A phenylalanine on a loop of the target, a BPSL0761 family protein from Rhodoferax sp., lay between the heavy and light chains of the antibody Fv examined here. All structures and outcomes below were computed, and none was tested at the bench.

Target sequence: MTTPYQRTRALLETNLFLHELQDPKLTPRVPAAVREIACKLVRHYPSYADVELAHKLLPHLYGPVPPFSRAHGRTAITELGLDKIGSKK

Starting Fv: VH: QVQLVESGGGVVQPGRSLRLSCAASGFTSRPYHDHWVRQAPGKGLEWVAIILYDGISKYYADSVKGRFTISRDNSKNTLHLQMNSLRAEDTAIYYCAREEVPGFFSETPEYIDVWGQGTTVTVSS VL: QSVLTQPPSVSEAPRQRVTISCSGSSSLMERSHINWYQQFPGKAPKLLIYYDNKRPSGVSDRFSGSKSGTSASLAISGLQSEDEAYYYCAALGSSDSPVVFGGGTKLTVL

Predicted starting complex, target first:
Amino acid sequence: MTTPYQRTRALLETNLFLHELQDPKLTPRVPAAVREIACKLVRHYPSYADVELAHKLLPHLYGPVPPFSRAHGRTAITELGLDKIGSKK
Amino acid sequence: QVQLVESGGGVVQPGRSLRLSCAASGFTSRPYHDHWVRQAPGKGLEWVAIILYDGISKYYADSVKGRFTISRDNSKNTLHLQMNSLRAEDTAIYYCAREEVPGFFSETPEYIDVWGQGTTVTVSS
Amino acid sequence: QSVLTQPPSVSEAPRQRVTISCSGSSSLMERSHINWYQQFPGKAPKLLIYYDNKRPSGVSDRFSGSKSGTSASLAISGLQSEDEAYYYCAALGSSDSPVVFGGGTKLTVL
């Protein structure tokens, strides 16, 4: 079952994922059509501030937002078990 | 390697406005937050404002809420601080700073923190 | 109200070790990473320590950081005259307290 914490983290990390998916230096060999979709989706995706407001209005559904410098990338990768996903070289 | 250069400081009377700019040059592929931090003469550092990597989420110190607005133009790689209703206590050197944080696909885990050299704002009659 | 407390000044003889403390509330310290900055007069701050105890590339291993409970410390070993500067701790937190700076500590090398 998805906890309020997990729901909030998934939203924020999906936003970051969609931003990075647009950069071919970070994600080589991704088709251009996929990057275009990521660009269009992120344009209307909930921001950090939107998710923070969602938590304040519905705390039983959306957990608190994590600290800015802890929330993105490395910490989220470890907390969601994504650190095992990487390029094979 | 990112470099930051502030501009737009000057001497103004209380109640007036100034707009500070911060030009970023160099390459960054990591997500980043941009900050304004100020330092009054002979005093310590005071955080002023942040805009997050999404370019939308913004937060301010209580001392400036409602008077200052942070914004960023990613196409021009510029950060701005619109300062309205200036007070004598806003007199300071204003620094822009970029906080680069690791993403999902970033190659380096290292925290990168880049500062400009500052621009001086003096609010006096 | 989020506050980080540092001693206003510390001093120590050359080649010795000095520590600079930084304390805050338990909620602030538990939810934040602590950075340390060095600032010479007329210059921008320079990052010395991030994420409580990590050094950026190019920072001497004479500088080390630690955090325990409600307190963080910057330690400087093998003091040199060029270490005379102001040192600030900063807590990088959430939307409630995105960045909180300590008041700064002036280091004098005797």

Numbering is sequential along each chain, without a standard antibody scheme. Antibody residues are marked heavy or light, and unmarked residues belong to the target. The phenylalanine, F68, was surrounded by CDR-H2 and CDR-L3, while CDR-H3 lay against the helix bearing F17 and E20. This design served as the first lead.

## Variant 1: light R31D

Light R31, in CDR-L1, only grazed P67. Replacing it with aspartate was predicted to improve binding, and the variant became the current lead. The aspartate was equally peripheral, but heavy H33 and light S94 now met F68, and heavy V101 met S69. Reversing a charge near R70 may have helped the target loop settle.

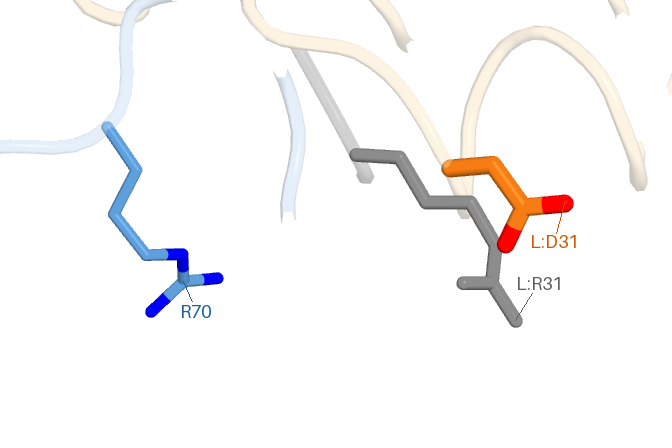
Light R31D near R70, with the old side chain gray, the new one orange and target residues blue. In every panel, a dashed line is a polar contact in that particular model; the description keeps to bonds found in a majority of the models.

## Variant 2: heavy G103D/light H33R

Heavy G103 skimmed L16, E20 and H72 through R74, while light H33 rested against P67. The pair was predicted to impair binding severely, and no reliable pose emerged. Aspartate may have been crowded near E20, or arginine repelled by R70.

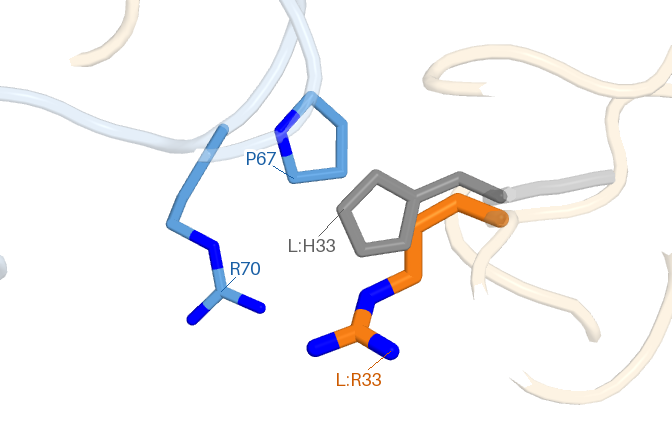
Light H33R with P67 and R70, the variant overlaid on the earlier design's pose.

## Variant 3: heavy D54N

Heavy D54, in CDR-H2, hydrogen-bonded to the backbone of Y48. With asparagine there, predicted affinity decreased sharply and the complex could not be placed with confidence. The side chains are similar in shape, so charge probably mattered: a carboxylate suits the exposed backbone amides at the start of a helix.

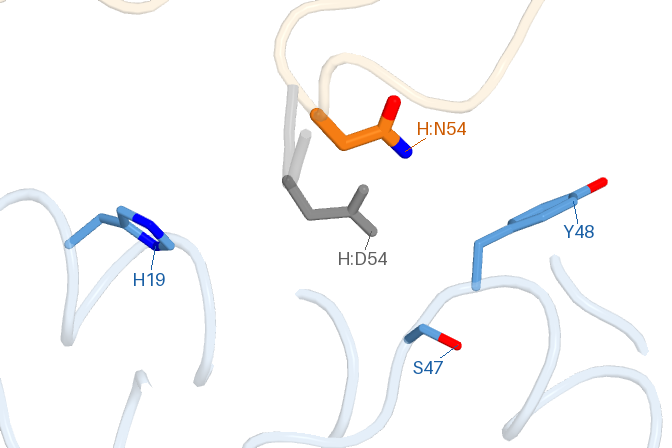
Heavy D54N with H19, S47 and Y48.

## Variant 4: heavy H33V/F104Q

Heavy H33 contacted F68 and hydrogen-bonded to its backbone. Heavy F104 nestled among E13, L16, F17, G73 and I77. The variant was predicted to bind worse. Valine made no lasting contact, and glutamine kept only I77 and a backbone bond to E20. Either loss of a ring could have been responsible.

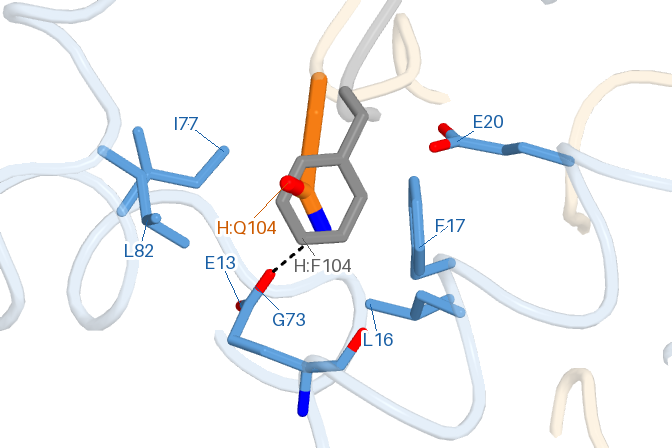
Heavy F104Q with E13, L16, F17, E20, G73, I77 and L82.

## Variant 5: heavy Y53M/Y59W

Heavy Y53 lay against L16 and H19 and bonded to the L12 backbone, while heavy Y59 touched F68 and bonded to E52. Together the mutations were predicted to be harmful. Methionine contacted Y48 instead, and tryptophan touched A49, E52 and F68. Both tyrosines' hydrogen bonds vanished, as did that from light G93 to F68, and the added packing apparently did not compensate.

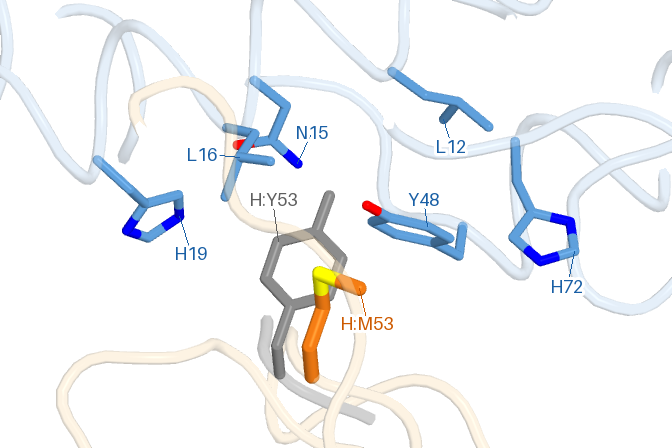
Heavy Y53M with L12, N15, L16, H19, Y48 and H72.

## Variant 6: light H33D

Light H33 leaned on P67. Aspartate left predicted affinity essentially unchanged, and the lead stayed as it was. The new residue did form a hydrogen bond to S69 and a salt bridge to R70, but exposed ion pairs often only repay the cost of displacing water.

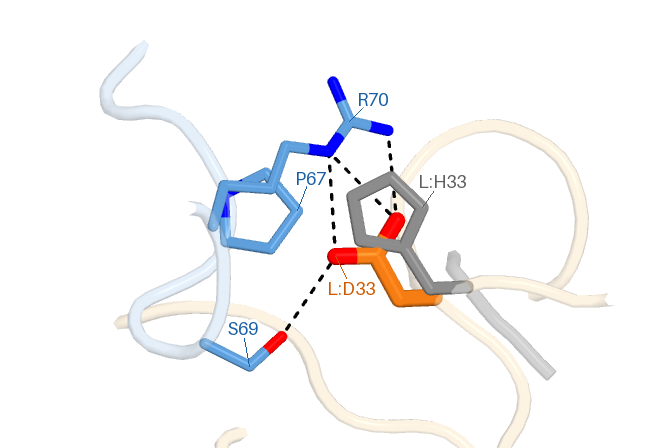
Light H33D with P67, S69 and R70.

## Variant 7: heavy P102K/I112N

In CDR-H3, heavy P102 brushed A71 and H72, and heavy I112 had no consistent target contact. Predicted affinity increased, making this the current lead. Lysine only skimmed L16, H72 and G73, and asparagine remained out of contact. Heavy S29 gained a bond to D23 while some packing elsewhere disappeared. These contacts did not explain the gain, which may have reflected altered loop conformation.

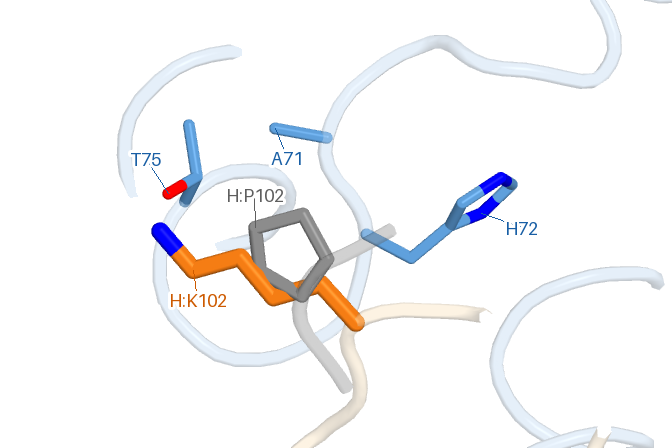
Heavy P102K with A71, H72 and T75.

## Variant 8: heavy F104W

Heavy F104 sat among E13, F17, G73 and I77, its backbone bonded to E20 and R74. Tryptophan was predicted to be harmless but no better, and was not retained. It kept those bonds, added another to the E13 backbone, and exchanged contact with I77 for R74. This pocket seemed to accept either aromatic ring.

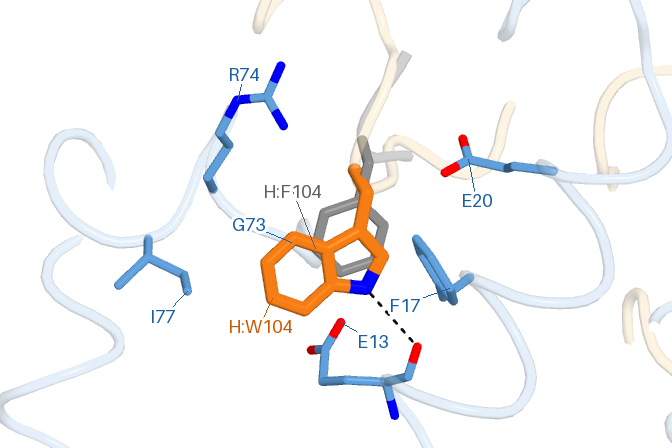
Heavy F104W with E13, F17, E20, G73, R74 and I77.

## Variant 9: heavy P31L/light S32G

Heavy P31 touched L16 and E20, whereas light S32 made no persistent contact. The variant was predicted to bind better and became the current lead. Leucine lay against E20, and glycine grazed P67. Elsewhere, heavy Y53 bonded to N15, heavy Y59 and light S95 pressed against E52, and light D96 no longer sat near that like charge. Either mutation might have allowed this reseating by freeing its loop's backbone.

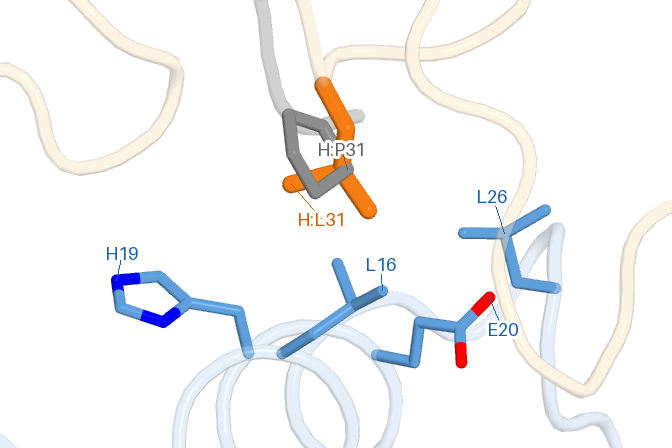
Heavy P31L with L16, H19, E20 and L26.

## Variant 10: heavy S29G/light S94D

Heavy S29 was marginally in contact with L26. Light S94 fitted against V65 and F68 and bonded to the V65 backbone. The combination was predicted to impair binding. Glycine only brushed D23, while aspartate lost the bond and hovered beside V65 through F68. A charge probably suited this nonpolar stretch poorly, although the glycine may have contributed.

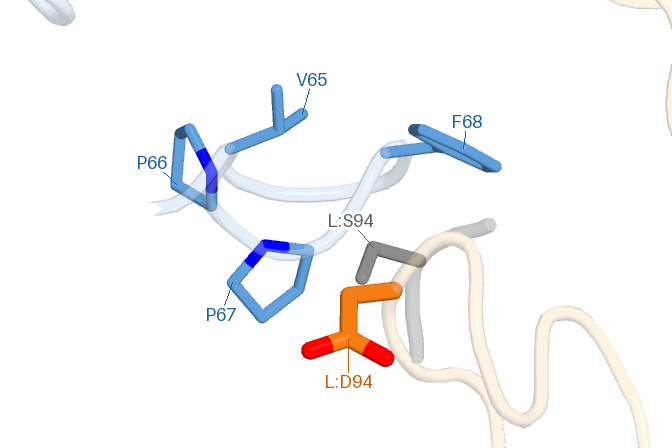
Light S94D with V65, P66, P67 and F68.

## Variant 11: heavy L52F/light G93Y

Heavy L52 lay against Y48 and F68, and light G93 shared a backbone hydrogen bond with F68. Predicted affinity decreased greatly. Both new rings touched F68, but the glycine's bond was lost, heavy H33 parted from F68, and heavy E99 lost its bond to S69. The added bulk probably displaced the target loop.

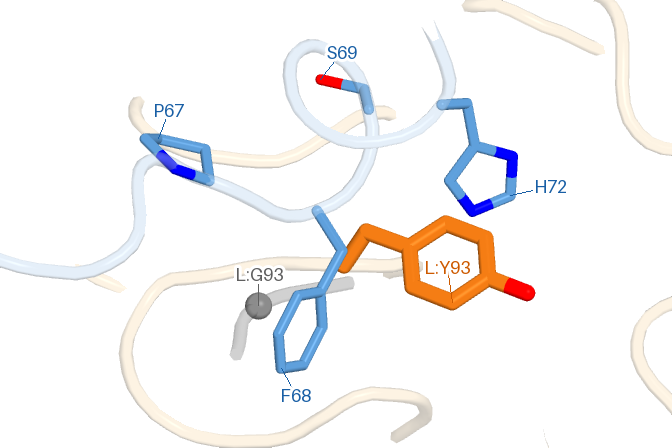
Light G93Y with P67, F68, S69 and H72.

## Variant 12: light H33D/L92W

Light H33 and light L92 both rested against S69. This variant was predicted to bind worse. Aspartate again paired with R70, but tryptophan found no stable contact, and the bonds from heavy H33 and heavy E99 to the loop disappeared. Suspicion fell on tryptophan, although light H33D had been neutral only in an earlier lead.

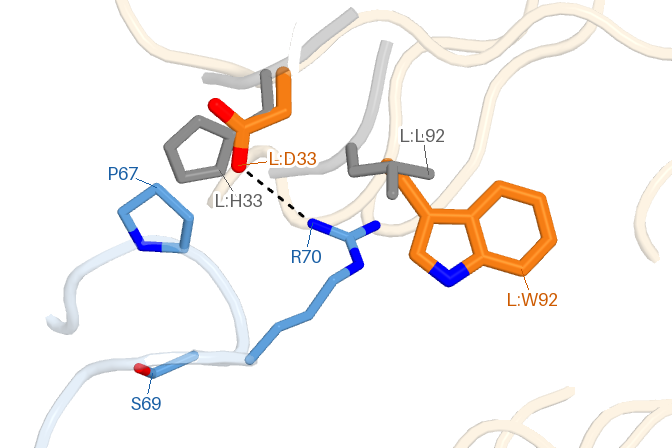
Light H33D/L92W with P67, S69 and R70.

## Variant 13: heavy F104K

Heavy F104 occupied the pocket lined by E13, F17, G73 and I77. Lysine was predicted to be harmful. It kept I77 and reached the backbones of L82 and I85, but gave up the other pocket contacts and the bonds to E20 and R74. Together with the glutamine and tryptophan variants, this suggested a need for a broad aromatic surface.

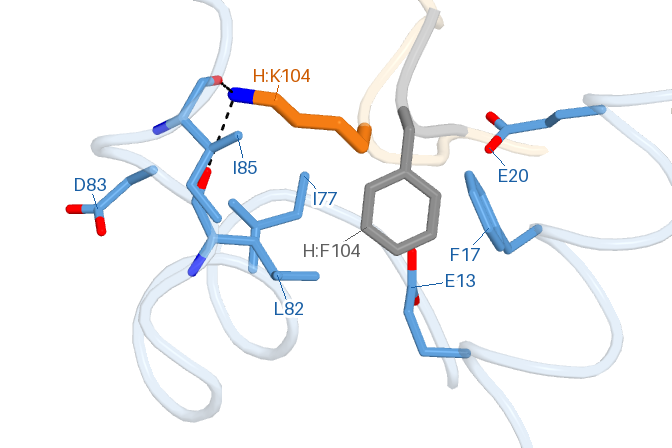
Heavy F104K with E13, F17, E20, I77, L82, D83 and I85.

## Variant 14: heavy L52W

Heavy L52 bridged Y48 and F68. Tryptophan alone was predicted to impair binding drastically. It touched the same residues, but heavy H33 lost F68 and heavy S57 lost Y48. The larger side chain apparently wedged its neighbors away from the target.

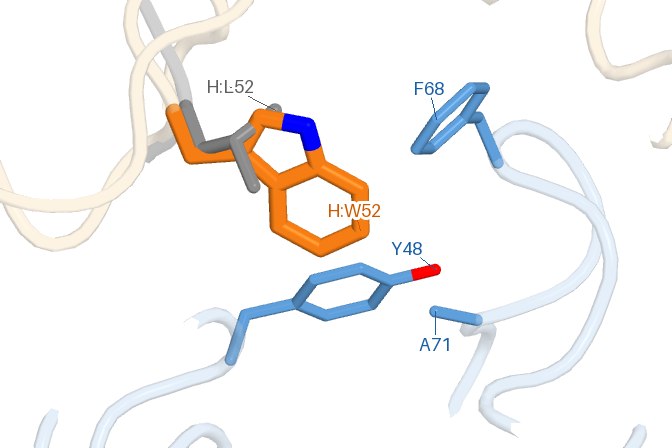
Heavy L52W with Y48, F68 and A71.

## Variant 15: light D31N/P98T

Light D31 lay at the fringe of P67, and light P98 supported F68. Predicted affinity decreased. Both replacements kept those contacts, yet heavy H33 lost F68 and heavy F104 lost its bond to R74. The cause was unclear, with loss of charge and loss of proline's rigidity both plausible.

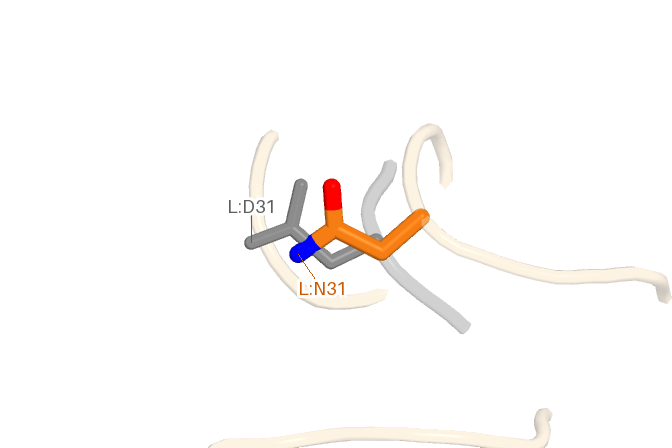
Light D31N, with no target residue close enough to be drawn.

## Variant 16: light S95N

Light S95 sat against E52 and hydrogen-bonded to it. With asparagine, the Fv was predicted to bind worse. The new residue contacted F68 and the V65 backbone instead, while heavy H33 and heavy E99 lost their bonds to the loop. A short hydroxyl side chain seemed the better match for E52.

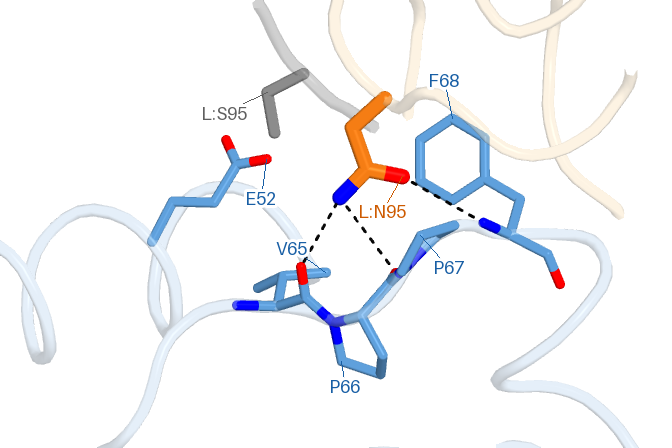
Light S95N with E52, V65, P66, P67 and F68.

## Variant 17: heavy L52Y/light S94N

Heavy L52 contacted Y48 and F68, while light S94 touched F68 and bonded to the V65 backbone. The pair was predicted to be very harmful. Tyrosine kept leucine's partners, but asparagine only grazed F68, heavy H33 lost F68, and heavy Y59 lost its bond to E52. Crowding at heavy position 52 was again plausible, though the asparagine could have shared responsibility.

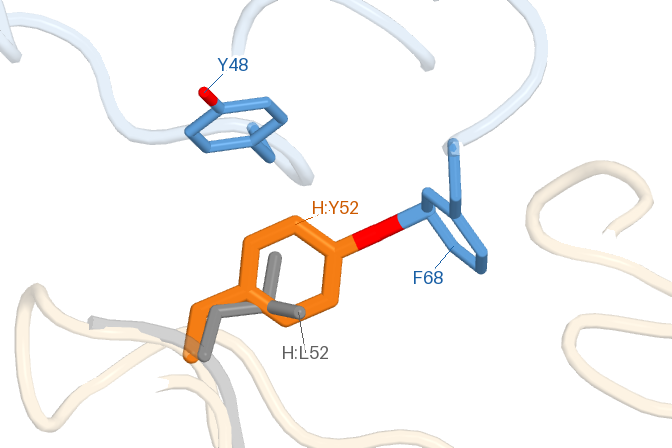
Heavy L52Y with Y48 and F68.

## The final design

The best design was variant 9, carrying light R31D/S32G and heavy P31L/P102K/I112N. It was predicted to bind far better than the starting Fv, with a confidently modelled interface.

Final Fv: VH: QVQLVESGGGVVQPGRSLRLSCAASGFTSRLYHDHWVRQAPGKGLEWVAIILYDGISKYYADSVKGRFTISRDNSKNTLHLQMNSLRAEDTAIYYCAREEVKGFFSETPEYNDVWGQGTTVTVSS VL: QSVLTQPPSVSEAPRQRVTISCSGSSSLMEDGHINWYQQFPGKAPKLLIYYDNKRPSGVSDRFSGSKSGTSASLAISGLQSEDEAYYYCAALGSSDSPVVFGGGTKLTVL

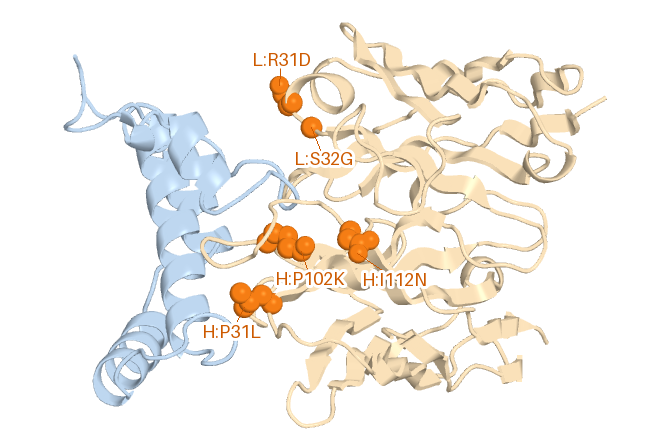
The whole final complex, with the target pale blue, the Fv pale orange and side chains that differ from the start as orange spheres.

The predictions favored a close fit around F68, formed by leucine at heavy 52, histidine at heavy 33, glycine at light 93, serine at light 94 and proline at light 98, with heavy E99 bonding to S69. They favored hydroxyls at heavy 59 and light 95 for E52, tyrosine at heavy 53 along the N15 helix, and aspartate at heavy 54. Beside F17, heavy 104 did best as phenylalanine or tryptophan, with heavy F105 alongside and both backbones bonded to E20.

Predicted gains came from peripheral mutations that largely preserved this core, whereas an added salt bridge to R70 brought none. The predictions argued against aromatic bulk at heavy 52, flexible polar side chains at heavy 104 and neutralizing heavy D54. They also disfavored enlarging light 92 through 95, although only light 95 was tested alone.